Client: How does the starting design sit on its target, a DsrE family protein from Alphaproteobacteria?

Target: MHPAQDLANLPDPSLRYRVAFEITRAANDTGQVNPALDRVARFINLLGAAGVRPDPGDIVVVMHGPATPSILRDAAYETRFHQANPNSGLIAKLQQAGVAIHVCSFALANQRIERDEVAKGVTIDLAAMVTLANLQLKGWALIL

Starting antibody Fv: VH: EVQLVESGGGLVQPGGSLRLSCAASGFSIRYNDMHWVRQAPGKGLEWVAAILVSAGATYYADSVKGRFTISADTSKNTAYLQMNSLRAEDTAVYYCSREGDTVGLDVWGQGTLVTVSS VL: DIQMTQSPSSLSASVGDRVTITCRASQDIYYDAAWYQQKPGKAPKLLIYSADRLQSGVPSRFSGSRSGTDFTLTISSLQPEDFATYYCQQGRTYPDTFGQGTKVEIK

A model of the two together, with the target as the first chain:
Amino acid sequence: MHPAQDLANLPDPSLRYRVAFEITRAANDTGQVNPALDRVARFINLLGAAGVRPDPGDIVVVMHGPATPSILRDAAYETRFHQANPNSGLIAKLQQAGVAIHVCSFALANQRIERDEVAKGVTIDLAAMVTLANLQLKGWALIL
Amino acid sequence: EVQLVESGGGLVQPGGSLRLSCAASGFSIRYNDMHWVRQAPGKGLEWVAAILVSAGATYYADSVKGRFTISADTSKNTAYLQMNSLRAEDTAVYYCSREGDTVGLDVWGQGTLVTVSS
Amino acid sequence: DIQMTQSPSSLSASVGDRVTITCRASQDIYYDAAWYQQKPGKAPKLLIYSADRLQSGVPSRFSGSRSGTDFTLTISSLQPEDFATYYCQQGRTYPDTFGQGTKVEIK
Repeated sequence: MHPAQDLANLPDPSLRYRVAFEITRAANDTGQVNPALDRVARFINLLGAAGVRPDPGDIVVVMHGPATPSILRDAAYETRFHQANPNSGLIAKLQQAGVAIHVCSFALANQRIERDEVAKGVTIDLAAMVTLANLQLKGWALIL
Repeated sequence: EVQLVESGGGLVQPGGSLRLSCAASGFSIRYNDMHWVRQAPGKGLEWVAAILVSAGATYYADSVKGRFTISADTSKNTAYLQMNSLRAEDTAVYYCSREGDTVGLDVWGQGTLVTVSS
Repeated sequence: DIQMTQSPSSLSASVGDRVTITCRASQDIYYDAAWYQQKPGKAPKLLIYSADRLQSGVPSRFSGSRSGTDFTLTISSLQPEDFATYYCQQGRTYPDTFGQGTKVEIK
């Protein structure tokens, strides 16, 4: 790996990193951490290595599609998949780092998930499309 | 049938330590969040700590952070609160409680009294 | 931290009265509130979970509601066994926080 001074497009401490991650894909196995959630953590670690600390709410995750079960409480995940949610620890770490996690209400309805079954601190939005549109119109960058 | 039983309370001098236990029966703590809530004599409820048992993630009230440690042992179906550097203001009945698949603490133990006094 | 401001701190009412207790959250907590009853010398008992859902085994005279950041516990017809202290709690973000309590006394 090259020294950081030889690489282009390093994290820029003069920027305010307002970034939305759209997460739609499930992990290949219900026992695996969702790689897309792991990527959010890696992004934050990259910023941190450059001394960049996003403010609470600057990094937003928007969950919908097949990825939706990743934000279930452990008890609800166990009911459906017979194991604790493998993402629970990562979700807790992301929220402790100030990441706002949102889920689409239509995605919940499609998978028959009740609002009570969603992990603590996750926000249920009307629709992921509206959330992503609103964030981009307000100046959030989008990462797929 | 579902039950939580706290133990380990007692009288201790300021600066001392105690370890509280919360034995669960009728359900597995593995799939639940476990909480400690305390109540000083004649006062209201104060949340103390929680553990997301499957992940081992822990959370603390500012008043106890750095002094108290919550943990769980799923093989014994038991949660613990290690209390160090105890102060007079830690005097309270300590309740263990469960948060499962809903927002709310639906199972509570009977509580164990901790008295911190010279 | 999220503050739960509960009111009133105490009230006196007669059997059969409609009783209303309120909590205001200092910021949006969605539906992540609960209500508890505590009798002297006993552990708290969950009455209402997720703001407006009645816990199993709790009499139907108890109900909860949400309007924005305002949460309400209602007892539609007070019974002698409802003499107790009631607490609200937010469970949206850690640290969880409780209201200061409302003592309900029967006249």

Consultant: The structures and binding effects here are all computed, not measured, and numbering runs sequentially along each chain. Heavy Tyr31 rests against the target's Glu78, Gln83 and Ala84, while heavy Ser54 hydrogen-bonds to Asp74. The target's Lys120 forms salt bridges with heavy Glu99 and light Asp96. Light CDR2 meets Arg115 and Asp116 on a target helix, and light Arg92 hydrogen-bonds along target residues Gly121 to Thr123.

Client: What does heavy V103P, in CDR3, do as a first step?

Consultant: It ranks far better and becomes the current lead. Valine only grazes the target's Arg73, whereas proline nestles against both Arg73 and Asp116. Its ring restricts the backbone, which may hold the loop in a shape that fits here.

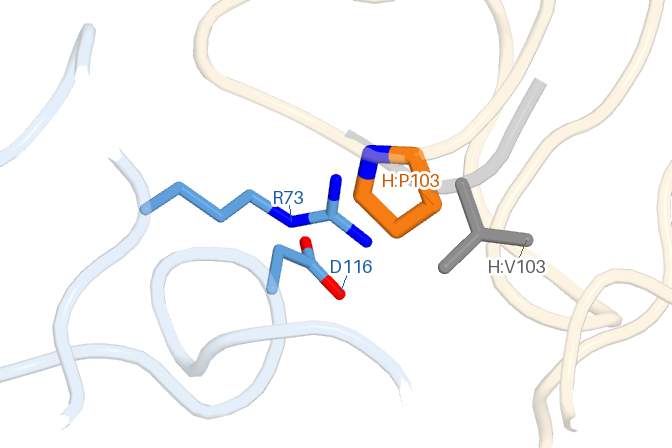
Heavy V103P beside target Arg73 and Asp116, with the old side chain gray, the new one orange and target residues blue. Here and below, any dashes link polar atoms that lie close in one sampled model; the text follows the consensus of the predictions, so the two can differ.

Client: What about heavy Y31D with light D96E?

Consultant: That pair is a far poorer predicted binder. In CDR1, heavy Tyr31 covers the target's Glu78, Gln83 and Ala84 and makes a backbone hydrogen bond with Ala75. Aspartate gives this up and puts a negative charge near Glu78. Light Glu96 retains the Lys120 salt bridge, so suspicion falls on the heavy mutation.

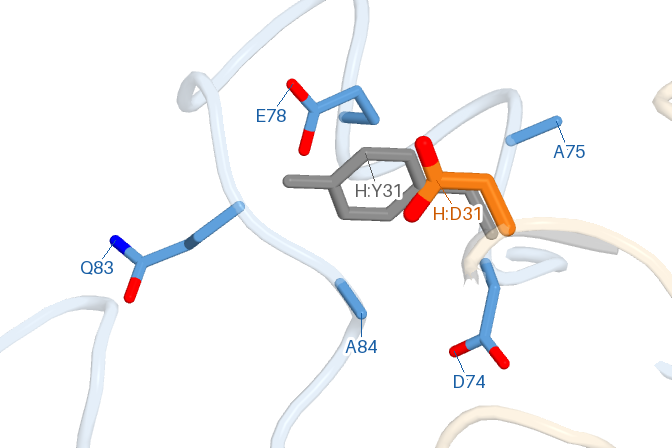
Heavy Y31D with target Asp74, Ala75, Glu78, Gln83 and Ala84.

Client: And heavy S54K with light D52Y and Y94E?

Consultant: These are predicted to impair binding severely. Heavy Lys54 touches the target's Ala84 but loses serine's hydrogen bond to Asp74, and light Tyr52 forfeits the Arg115 salt bridge. Light Glu94 gains a bridge to Lys120, but heavy Glu99 loses its own. Any of these losses could matter.

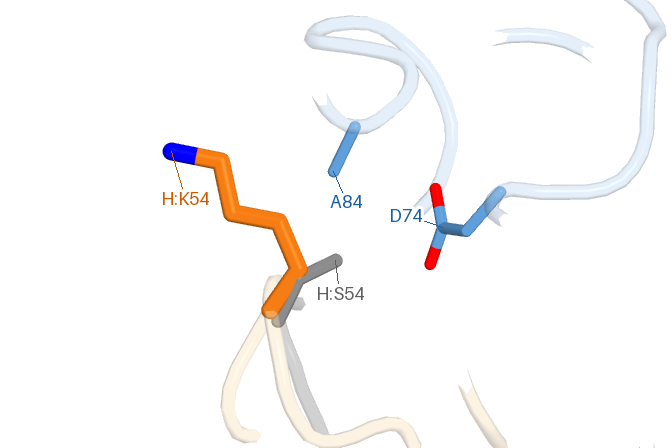
Heavy S54K with target Asp74 and Ala84.

Client: How do heavy A55L and Y59R fare with light Y31Q?

Consultant: They rank far worse, and the antibody cannot be placed reliably on the target. In the current lead, heavy Ala55 lies against Ser88, heavy Tyr59 hydrogen-bonds to Gln96, and light Tyr31 leans on Arg115. Crowding or lost aromatic contact is plausible, but there are no dependable new contacts to judge by.

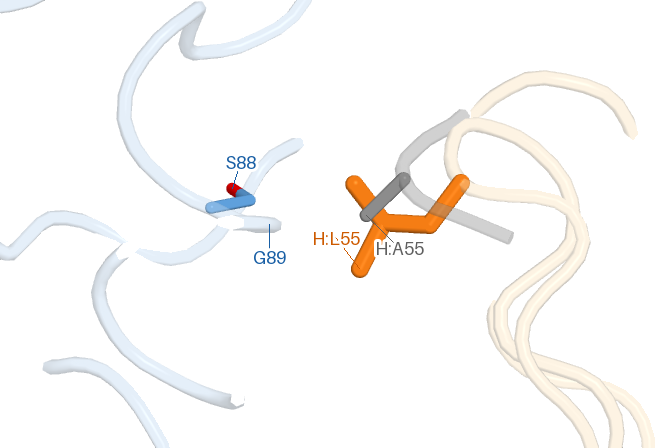
Heavy A55L with target Ser88 and Gly89.

Client: Suppose the step combines heavy Y31D, S54K and A55Y?

Consultant: Predicted binding is greatly diminished, again with an uncertain placement. The mutations remove the ring beside the target's Glu78 and the small side chains facing Asp74 and Ser88. Heavy CDR2 may have little room at those two positions, though this combination cannot establish that.

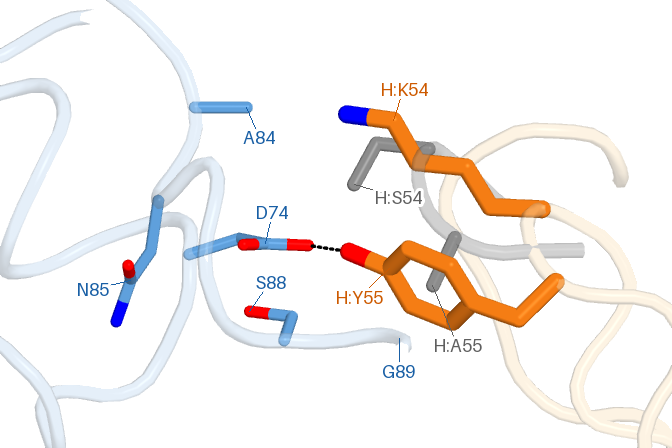
Heavy A55Y and S54K with target Asp74, Ala84, Asn85, Ser88 and Gly89.

Client: What comes of heavy A57V, G100N and T102Y?

Consultant: The design ranks worse. Val57 makes fuller contact with the target's Ala92 than alanine does, Asn100 remains marginal, and Tyr102 touches Asp116 as threonine does. Elsewhere, heavy Tyr31 loses its backbone bond to Ala75, but the contacts offer no clear explanation.

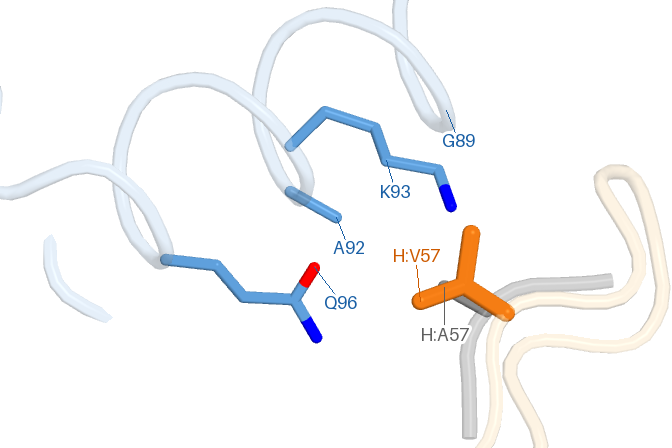
Heavy A57V with target Gly89, Ala92, Lys93 and Gln96.

Client: And heavy G100E alongside light R92K and Y94W?

Consultant: This is a much poorer predicted binder. In light CDR3, Arg92 bonds to the target's Thr123 and the backbone of Gly121 and Val122; lysine manages only a backbone bond with Gly121. Arginine's branched tip offers more hydrogen-bonding options, which may matter here. Light Trp94 still touches Lys120 and heavy Glu100 hardly engages, but neither can be cleared.

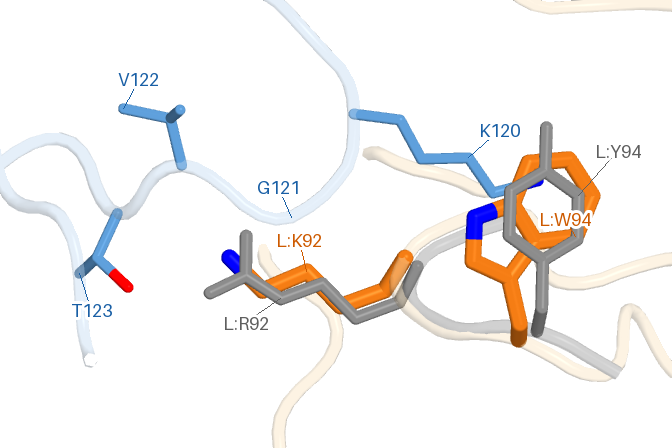
Light R92K and Y94W with target Lys120, Gly121, Val122 and Thr123.

Client: How about heavy Y31N with light R92Q?

Consultant: Together they are predicted to impair binding sharply. Of tyrosine's target contacts, heavy Asn31 keeps only Glu78, while light Gln92 keeps only a backbone bond with Gly121. Both shrink a broad set of contacts, so either could be responsible.

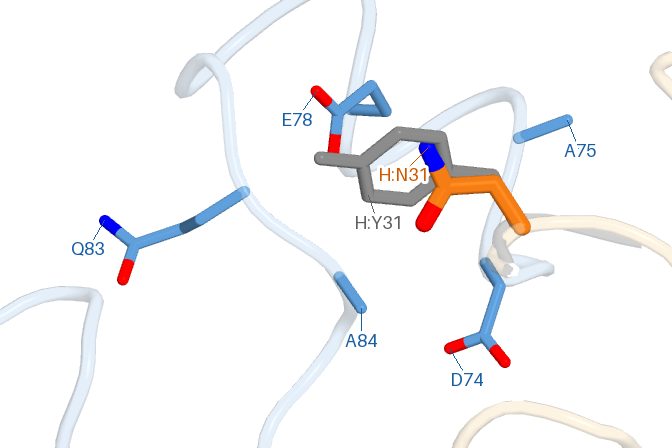
Heavy Y31N with target Asp74, Ala75, Glu78, Gln83 and Ala84.

Client: What does light D96E do alone?

Consultant: It ranks about the same, so the current lead keeps aspartate. Either acid reaches the target's Lys120 from this CDR3 position. That tolerance suggests heavy Y31D causes most of the decline when the two are paired.

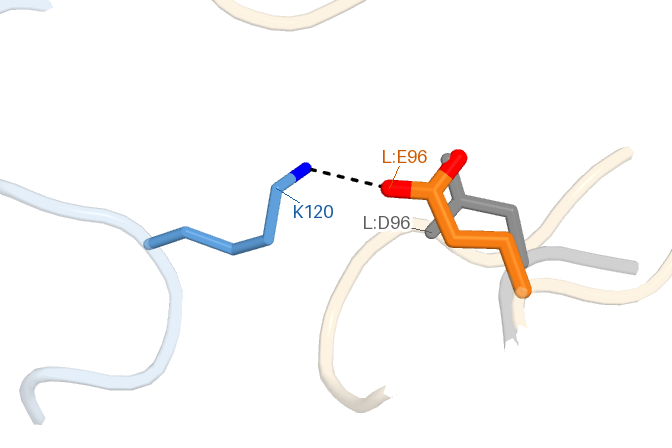
Light D96E with target Lys120.

Client: What happens with heavy P103T and light Y31N?

Consultant: The pair ranks far worse. Heavy Thr103 hydrogen-bonds to the target's Arg73 but lacks proline's fit against Arg73 and Asp116. Light Asn31 only brushes Arg115, where tyrosine lies against it, and light Ser50 loses its bond to that residue. One new hydrogen bond apparently cannot make up for the two rings.

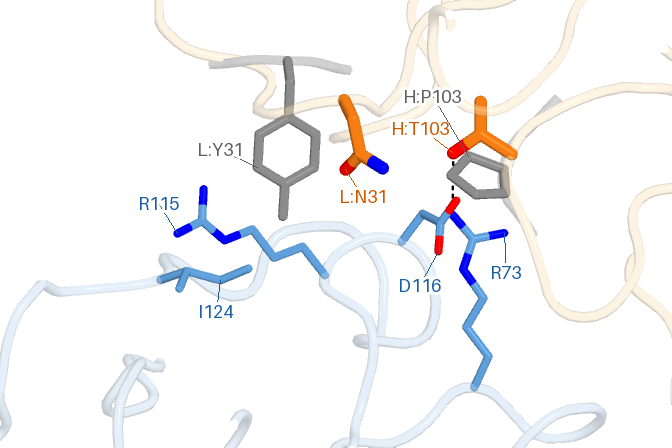
Heavy P103T and light Y31N with target Arg73, Arg115, Asp116 and Ile124.

Client: And heavy A57L with light Y30Q?

Consultant: This is a better predicted binder, and both mutations enter the current lead. Heavy Ala57 scarcely reaches the target's Ala92, while leucine extends to Gly89 and Lys93 on that helix. Light Gln30, in CDR1, preserves the Thr123 contact and hydrogen-bonds to the backbone of Ile124, a natural partner for an amide. Either may help, even though heavy Tyr59 loses its bond to Gln96.

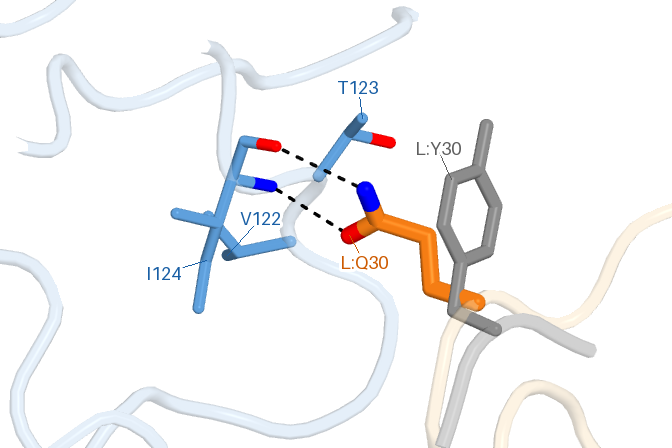
Light Y30Q with target Val122, Thr123 and Ile124.

Client: Where do heavy Y31H and S54E leave things?

Consultant: They are predicted to diminish binding. Neither new residue holds a steady contact, so tyrosine's spread over the target and serine's bond to Asp74 both disappear. Histidine may be too small a substitute, and glutamate is an unlikely partner for an aspartate.

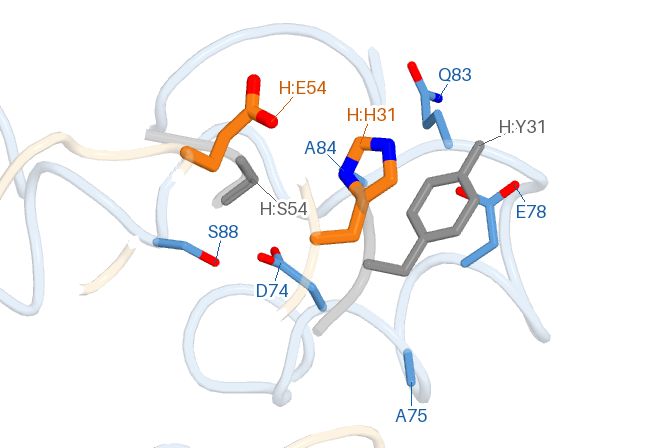
Heavy Y31H and S54E with target Asp74, Ala75, Glu78, Gln83, Ala84 and Ser88.

Client: What about heavy D33E and T102K with light Y94H?

Consultant: They are predicted to improve binding, and the current lead takes all three. Heavy Asp33, in CDR1, has no steady partner, but the longer glutamate forms a salt bridge with the target's Lys120. Heavy Lys102 keeps the Asp116 contact, and light His94 stays against Lys120. The new bridge is the most visible explanation, though it is not tested alone.

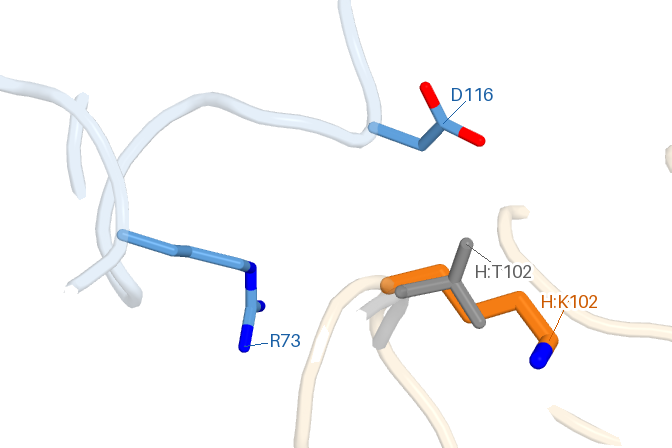
Heavy T102K with target Arg73 and Asp116.

Client: And light S50N, in CDR2?

Consultant: Predicted binding is essentially unchanged, so serine stays. Asparagine keeps the backbone-mediated bond to the target's Arg115, adds another hydrogen bond, and presses against Arg115 and Asp116. The contacts do not explain why this brings no benefit.

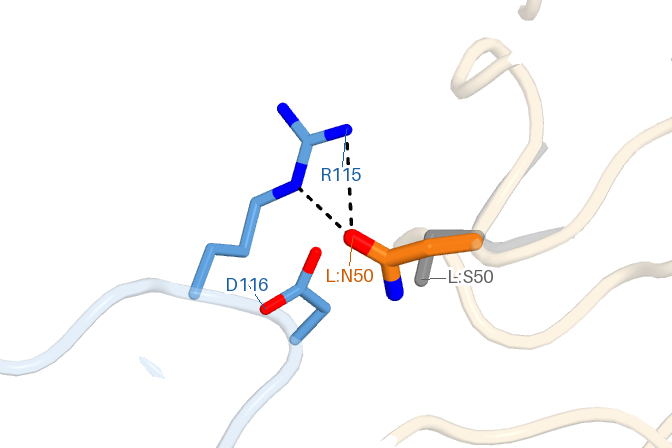
Light S50N with target Arg115 and Asp116.

Client: Which design comes out best overall?

Consultant: The one carrying heavy D33E, A57L, T102K and V103P with light Y30Q and Y94H. It ranks far better than the start, and its interface is predicted with confidence.

Final design: VH: EVQLVESGGGLVQPGGSLRLSCAASGFSIRYNEMHWVRQAPGKGLEWVAAILVSAGLTYYADSVKGRFTISADTSKNTAYLQMNSLRAEDTAVYYCSREGDKPGLDVWGQGTLVTVSS VL: DIQMTQSPSSLSASVGDRVTITCRASQDIQYDAAWYQQKPGKAPKLLIYSADRLQSGVPSRFSGSRSGTDFTLTISSLQPEDFATYYCQQGRTHPDTFGQGTKVEIK

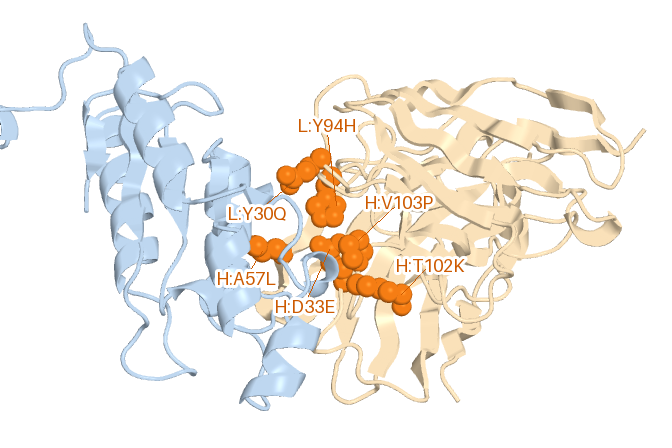
The final complex, with the target pale blue, the binder pale orange and side chains that differ from the start as orange spheres.

Client: So what does this target want from a binder?

Consultant: The predictions favor acids around the target's Lys120, supplied by heavy Glu33, heavy Glu99 and either acid at light 96. They favor proline at heavy 103 against Arg73 and Asp116, the best-isolated gain. The best design also keeps heavy Tyr31 across the Glu78 patch, a small hydrogen-bonding serine at heavy 54 for Asp74, and light Arg92 along Gly121 to Thr123. Light Tyr31 and Asp52 give Arg115 a ring and an opposite charge, while light Arg53 pairs with Asp116. Leucine at heavy 57 and glutamine at light 30 are favored as a pair.

The predictions argue against an acid facing Glu78, smaller residues replacing either Tyr31, substitutes for light Arg92, and bulk at heavy 54 or 55, although these warnings all come from combined mutations. Extra contacts alone, as at light 50, need not improve predicted binding.